User: The target is a PCRF domain-containing protein from Chloroflexota, possibly just one domain of it.

Target sequence: MDALKQEVRQAWEERVIEAQTKIWETIEPELARWQYEQMNAQRLLSKAQDQAGRETWQTQVDVYQMLVIEAENDLEKEQEELALCEAMIAEIDADLAASD

Starting antibody Fv, with heavy (HC) and light (LC) chains each numbered sequentially: VH: EVQLEESGPELVKPGASVKISCKASGYSIRTYWMNWLRQKPGQGLEWIGWVIRNFTFYNEKFKDKATLTADTSSSIVYMHLSSLTSDDNAVYFCTRQDYGEPLDYWGEGTLLTVSS VL: DILMTQTPLSLPVSLGDQASISCRSSQSLVLLEDVPRLEWYLQKPGQSPTLLIYKASERASGVPDRFSGSGSGTDFTLKISRVEAEDLGVYYCFQDLLYPLTFGAGTKLEVK

Structure prediction before any mutation:
């Protein structure tokens, strides 16, 4: 029934919007922020003049590396969600085009 | 609004351990450092360390005394203090920090009393 | 460790007076010609500390303009142009440049 297929399609489209919103509003801005801050910490580490400076900035480099990796994993997860949703919508659209 | 709610006062015996909690609301603790400080009666502030997610860093003075953990799903940060003595009598504060920014929100403090 | 030395430790004032509090660090709080990693906190009696000044001279949100911070390198000053009763308490300077993070011993602002 075409009305049921349209309702299911709508649900997949809502998941596309949700995933796109997470990527655009949260994941990509955070990833860019963490990459920038890691670069700054690495620069400060390269210029550290004593053990306190080396320890302080090496700690920050390590924390930002963790945050970058986690944001990259979050991005990959949402990109996989988008690919799934788009494939399911395409399948529904092909079925709708083939009916009657 | 951002709030940090610390657990209530603790009265413990020497040699015991205690776990103090700091529940954060109004923001996500995933992207903020949580610092812990100690203030002994009539004295100033000492920095204990911080936690963000599964990373911690400690003031060397407190490495054998304090253990910090975070539960991001419940938005609670914990400080475990071990082998307590009267030297540990103090108020303990949690305080939030964004990178490169000051300590902007503070808990109300947790009074720890180790009975003699 | 960066030692933070505050003077005076006790500062009796009359309400309406100017007040000036000094903080000196054992090494520069400026790295790579950036802004100083120096902050001021006020702890009112029976309360948690609250932020007053960051980057040595920037007032935090909601802090009255009678508070001003200045200084660079190792010497920093907090000034209150007209002391009000709500300003009484202990003032702490704090460095956020190198681990371990350290506070000054505090300056108690109190009525004469």

Model: All structures and binding outcomes here are computed predictions, not measurements.

User: What happens in the first trial, LC Leu31Ile + LC Leu32Tyr?

Model: LC Leu31 rests against the target's Leu44 and Trp57, and LC Leu32 against its Arg43, Leu44 and Lys47. The pair is predicted to be tolerated. Ile loses Trp57 and Tyr loses Leu44, so those contacts seem dispensable. The starting sequence remains the working design.

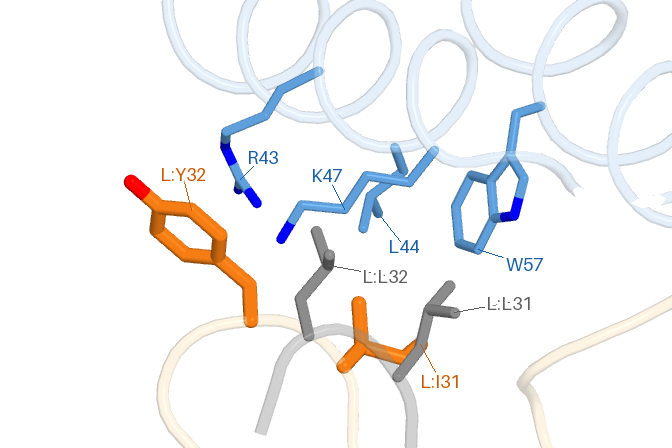
LC Leu31Ile + LC Leu32Tyr by target Arg43, Leu44, Lys47 and Trp57, with old side chains gray, new ones orange and target residues blue. Dashes in these pictures mark polar contacts in a single prediction; a bond that most other predictions lack is treated as absent in the text.

User: And HC Phe55Tyr?

Model: This CDR-H2 ring lies against target Asp62, Val63 and Met66. Computed binding holds steady. Tyr keeps only Met66, and the change is not adopted.

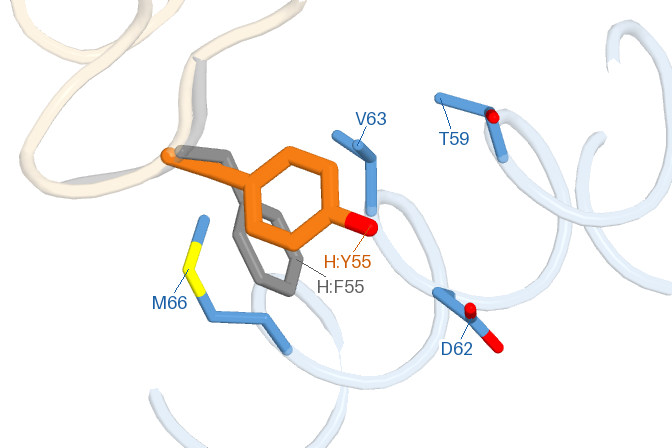
HC Phe55Tyr with target Thr59, Asp62, Val63 and Met66.

User: What about LC Tyr99Phe?

Model: In CDR-L3, Tyr packs against target Thr56 and Thr59, hydrogen-bonding to Gln60 and, through a backbone bond, to Thr56. No shift in affinity is expected, so Tyr stays. Phe loses only the Gln60 bond, suggesting the hydroxyl adds little.

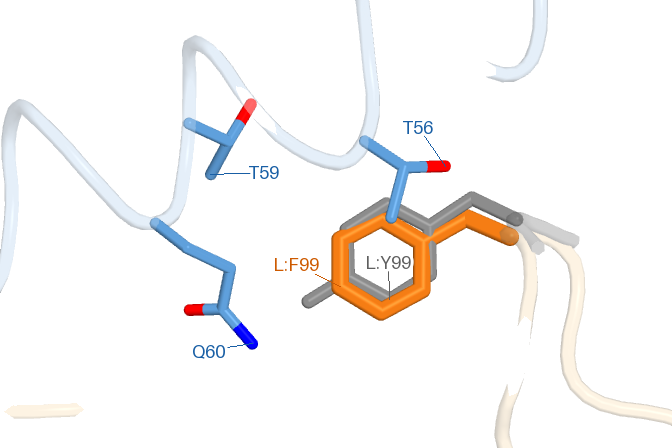
LC Tyr99Phe beside target Thr56, Thr59 and Gln60.

User: HC Asp98Ser + LC Leu98Phe?

Model: HC Asp98 forms a salt bridge with target Arg33, while LC Leu98 grazes Ala52, Gly53, Thr56 and Trp57. The pair underperforms in silico and is dropped. No reliable complex emerges, so lost charge pairing and crowding by Phe are only guesses.

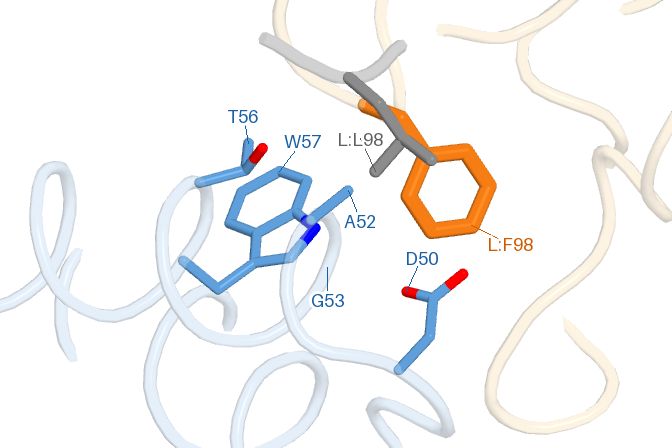
LC Leu98Phe near target Asp50, Ala52, Gly53, Thr56 and Trp57.

User: How does HC Tyr99Arg fare?

Model: This CDR-H3 tyrosine contacts target Gln60 and Tyr64. Computed binding goes up, and Arg joins the working design. It keeps Tyr64 and reaches Glu37, whose negative charge probably suits it.

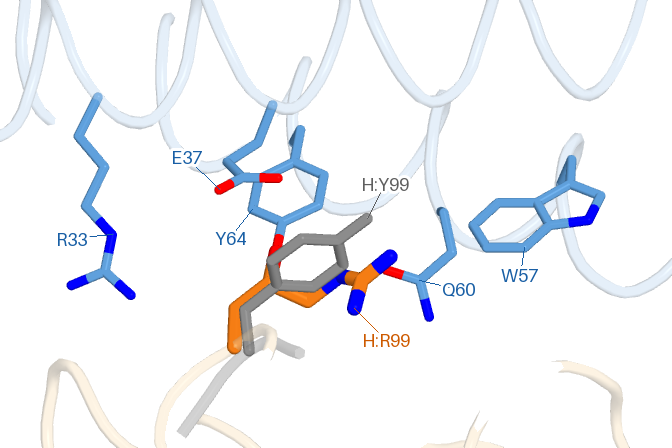
HC Tyr99Arg among target Arg33, Glu37, Trp57, Gln60 and Tyr64.

User: HC Asn54Arg + LC Leu97Ile?

Model: HC Asn54 only brushes target Glu70, as LC Leu97 does Thr56 and Trp57. The pair is expected to enhance affinity, and both carry forward. Arg forms a salt bridge with Glu70 while Ile remains peripheral. The bridge may explain the gain, though neither change is tested alone.

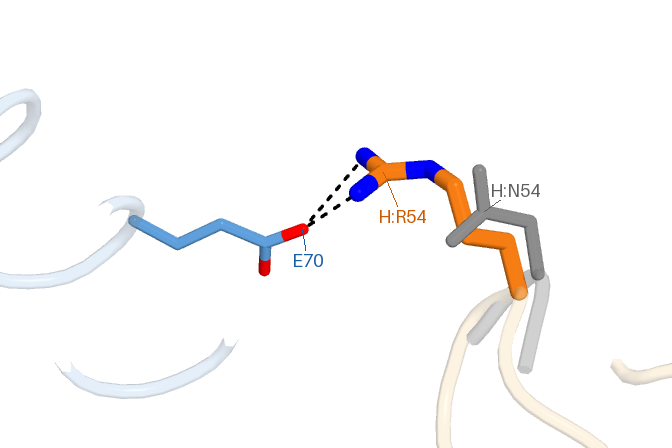
HC Asn54Arg with target Glu70.

User: HC Trp33Phe + LC Leu32Asp?

Model: HC Trp33 sits on target Val63 and Tyr64, and LC Leu32 on Arg43 and Leu44. The pair is predicted to be tolerated but is not kept. Phe preserves both contacts, and Asp trades Leu44 for Lys47 and a salt bridge to Arg43, perhaps an even exchange.

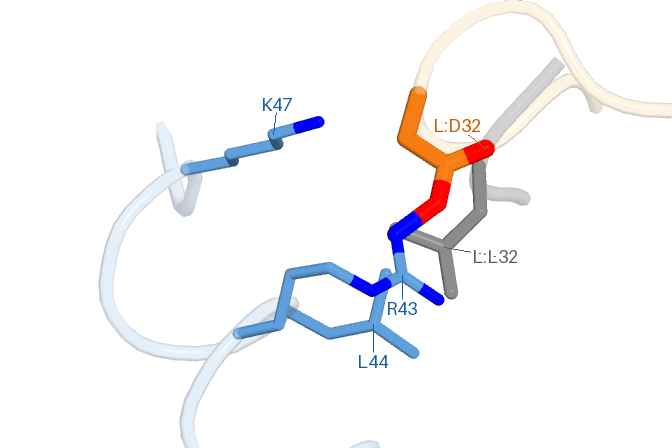
LC Leu32Asp near target Arg43, Leu44 and Lys47.

User: HC Phe57Val + LC Tyr99Leu?

Model: HC Phe57 covers target Glu55 and Thr59, and LC Tyr99 covers Thr56 and Thr59. Computed binding goes down, so both rings stay. Val scarcely reaches Thr59, Leu keeps only Thr56, and HC Arg99 loses Glu37. The smaller side chains likely leave Thr59 poorly covered.

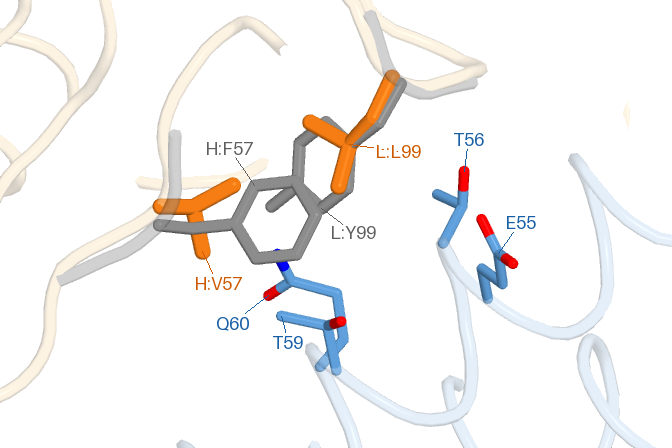
HC Phe57Val + LC Tyr99Leu with target Glu55, Thr56, Thr59 and Gln60.

User: HC Arg99Ser + LC Tyr99Phe?

Model: HC Arg99 touches target Tyr64 and pairs with Glu37, but lies against the like-charged Arg33. LC Tyr99 still sits on Thr56 and Thr59. The pair outperforms in silico and enters the working design. Ser contacts Trp34, hydrogen-bonds to Tyr64 and makes a backbone bond with Arg33, while Phe adds packing on Gln60. HC Trp33 gains a hydrogen bond to Gln60, although HC Arg54 loses its salt bridge. Less repulsion and a closer fit plausibly help. Phe alone was neutral earlier, hinting at Ser, but in a different background.

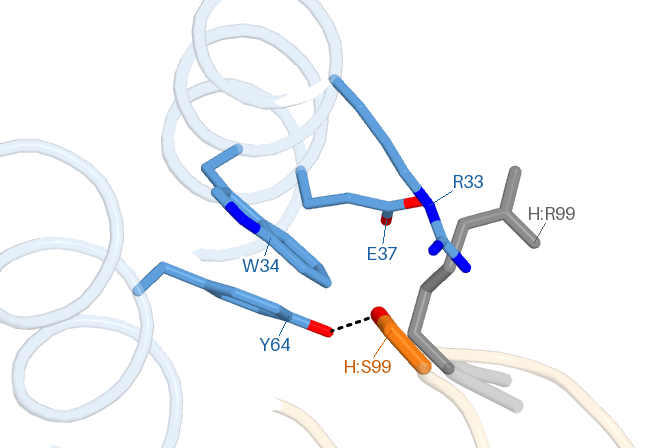
HC Arg99Ser among target Arg33, Trp34, Glu37 and Tyr64.

User: LC Leu32Asp + LC Leu98Val?

Model: LC Leu32 now contacts target Asn40, Arg43 and Leu44, and LC Leu98 touches Thr56. The pair is predicted to be damaging and is discarded. Asp forms salt bridges with Arg43 and Lys47, Val shifts to Ala52, and HC Trp33 loses its Gln60 bond. Exposed salt bridges may not repay the contacts lost.

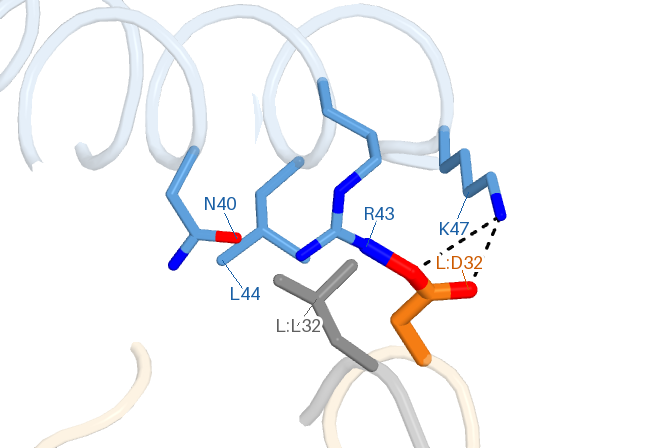
LC Leu32Asp by target Asn40, Arg43, Leu44 and Lys47.

User: HC Thr31Ile + HC Trp33Phe?

Model: In CDR-H1, Thr31 touches target Trp34 and Leu67, while Trp33 packs against Gln60, Val63 and Tyr64 and bonds to Gln60. These changes are expected to reduce affinity and are left out. Ile swaps Leu67 for Glu30, and Phe retains only Tyr64. Phe lacks the indole NH, which could matter more now that the Gln60 bond exists, but Ile may share the blame.

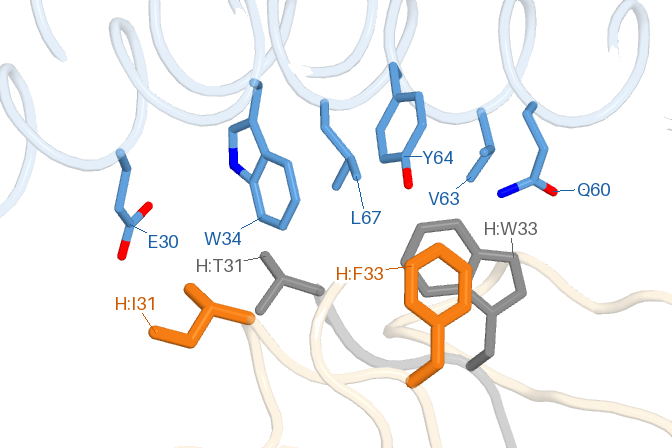
HC Thr31Ile + HC Trp33Phe with target Glu30, Trp34, Gln60, Val63, Tyr64 and Leu67.

User: HC Arg53Gln + LC Leu98Val?

Model: HC Arg53 lies on target Met66 and pairs with Glu70, and LC Leu98 touches Thr56. Computed binding goes down sharply, and neither is kept. Gln contacts only Leu67, Val moves to Ala52, and HC Arg30 also leaves Glu70. Losing both bridges to that glutamate is a likely cause.

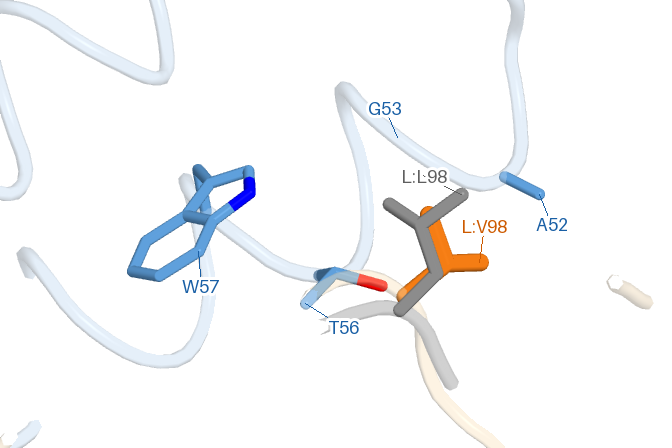
LC Leu98Val near target Ala52, Gly53, Thr56 and Trp57.

User: LC Leu31Ala + LC Leu98Val?

Model: These leucines contact target Leu44 and Trp57, and Thr56, respectively. The pair is predicted to be tolerated, leaving the working design as it is. Ala makes a backbone hydrogen bond with Lys47, and Val meets Ala52 and Gly53. Since Val is acceptable here, HC Arg53Gln looks like the previous trial's main problem.

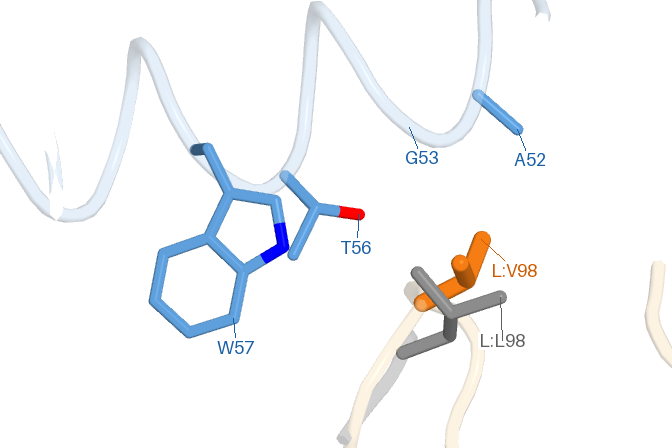
LC Leu98Val with target Ala52, Gly53, Thr56 and Trp57.

User: HC Arg54His + LC Leu98Ile?

Model: HC Arg54 now rests on target Met66, and LC Leu98 on Thr56. The variant performs about equally in silico and is not adopted. His keeps Met66 and Ile moves to Ala52 and Gly53, so both positions seem accommodating.

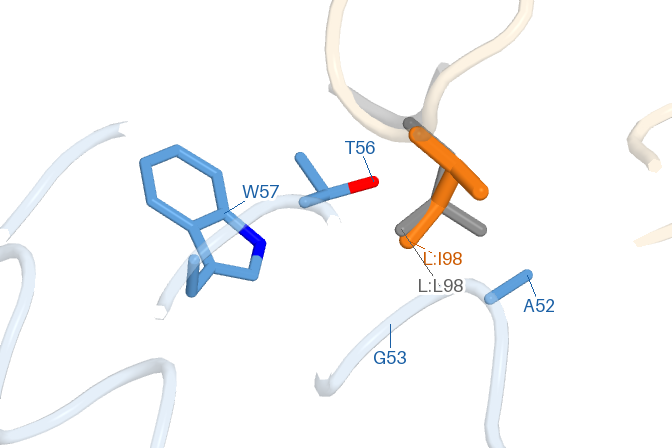
LC Leu98Ile beside target Ala52, Gly53, Thr56 and Trp57.

User: HC Arg54Lys + HC Ser99Arg?

Model: HC Arg54 touches target Met66, while HC Ser99 bonds to Arg33 and Tyr64 and contacts Trp34. The pair is predicted to be severely damaging and is rejected. Lys keeps Met66, but Arg99 retains only packing on Tyr64, and HC Trp33 loses its Gln60 bond. Although Arg improved on Tyr, it probably cannot match serine's close fit.

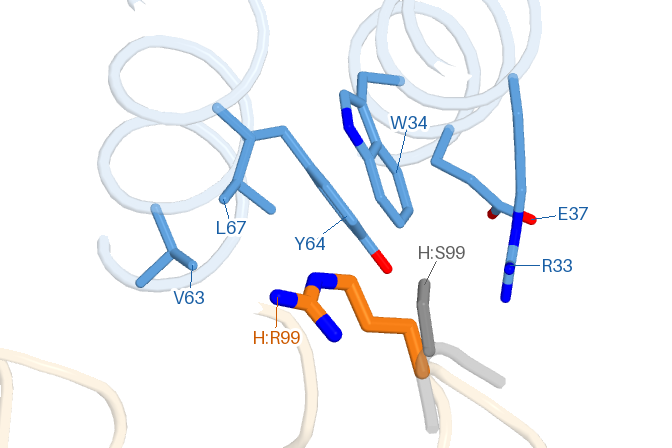
HC Ser99Arg among target Arg33, Trp34, Glu37, Val63, Tyr64 and Leu67.

User: HC Thr31Pro + HC Ser99Arg?

Model: HC Thr31 contacts target Trp34 and Leu67, and HC Ser99 engages Arg33, Trp34 and Tyr64. This underperforms greatly in silico, so both originals stay. Pro keeps only Trp34, Arg touches only Glu37, and HC Trp33 loses Tyr64 and its Gln60 bond. Two large drops sharing Ser99Arg implicate it, though Pro may contribute.

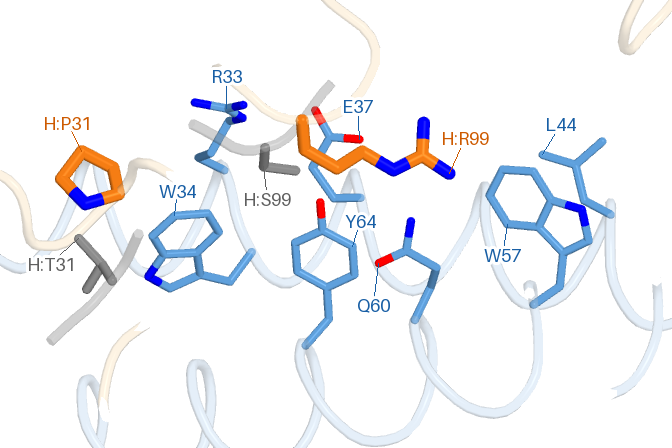
HC Thr31Pro + HC Ser99Arg with target Arg33, Trp34, Glu37, Leu44, Trp57, Gln60 and Tyr64.

User: HC Asp98Asn + HC Ser99Val?

Model: Both engage target Arg33, Asp by a salt bridge and Ser by a backbone bond, and Ser also bonds to Tyr64. The pair is expected to reduce affinity substantially and is dropped. Neutral Asn hardly reaches Arg33, and Val packs against Glu37 and Tyr64 without hydrogen bonds. Either polar loss could be responsible.

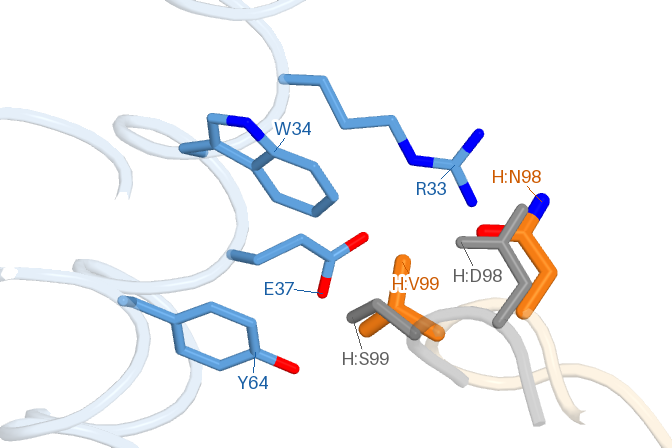
HC Asp98Asn + HC Ser99Val near target Arg33, Trp34, Glu37 and Tyr64.

User: LC Phe99Asp?

Model: The ring spans target Thr56, Thr59 and Gln60. Computed binding goes down steeply, so Phe stays. Asp keeps only the backbone bond to Thr56, and HC Trp33 loses Gln60. A small charged group apparently cannot replace the ring's packing.

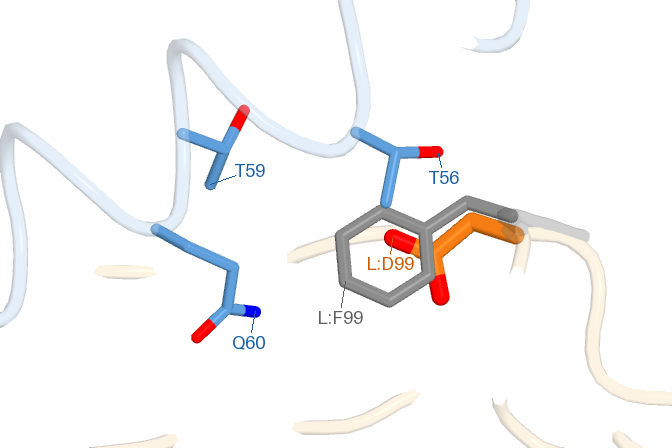
LC Phe99Asp with target Thr56, Thr59 and Gln60.

User: Which design is best overall?

Model: The one from the ninth trial, carrying HC Asn54Arg + HC Tyr99Ser + LC Leu97Ile + LC Tyr99Phe. It far outperforms the start in silico, with a confidently modelled interface.

Its sequence: VH: EVQLEESGPELVKPGASVKISCKASGYSIRTYWMNWLRQKPGQGLEWIGWVIRRFTFYNEKFKDKATLTADTSSSIVYMHLSSLTSDDNAVYFCTRQDSGEPLDYWGEGTLLTVSS VL: DILMTQTPLSLPVSLGDQASISCRSSQSLVLLEDVPRLEWYLQKPGQSPTLLIYKASERASGVPDRFSGSGSGTDFTLKISRVEAEDLGVYYCFQDILFPLTFGAGTKLEVK

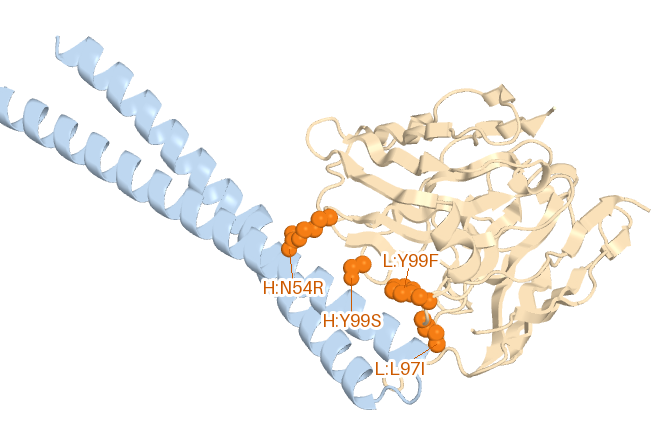
The final complex, with the target pale blue, the binder pale orange and side chains differing from the start as orange spheres.

User: What does this target want from a binder?

Model: The predictions favor aromatic cover across its helical face: a ring at LC 99 over Thr56, Thr59 and Gln60, HC Phe57 over Thr59, and HC Trp33 on Gln60, Val63 and Tyr64. HC Trp50 and HC Phe55 also contact this face.

They favor complementary charges on either side, with HC Arg53 and HC Arg30 at target Glu70 and HC Asp98 at target Arg33. HC 99 does best as a small, polar serine bonding to Arg33 and Tyr64. LC 31, LC 98 and HC 54 appear more permissive.

They disfavor replacing the LC 99 ring with an acid, enlarging HC Ser99, and neutralizing HC Arg53 or HC Asp98, though only the first is tested alone. Extra salt bridges from LC 32 bring no predicted gain in the combinations tried.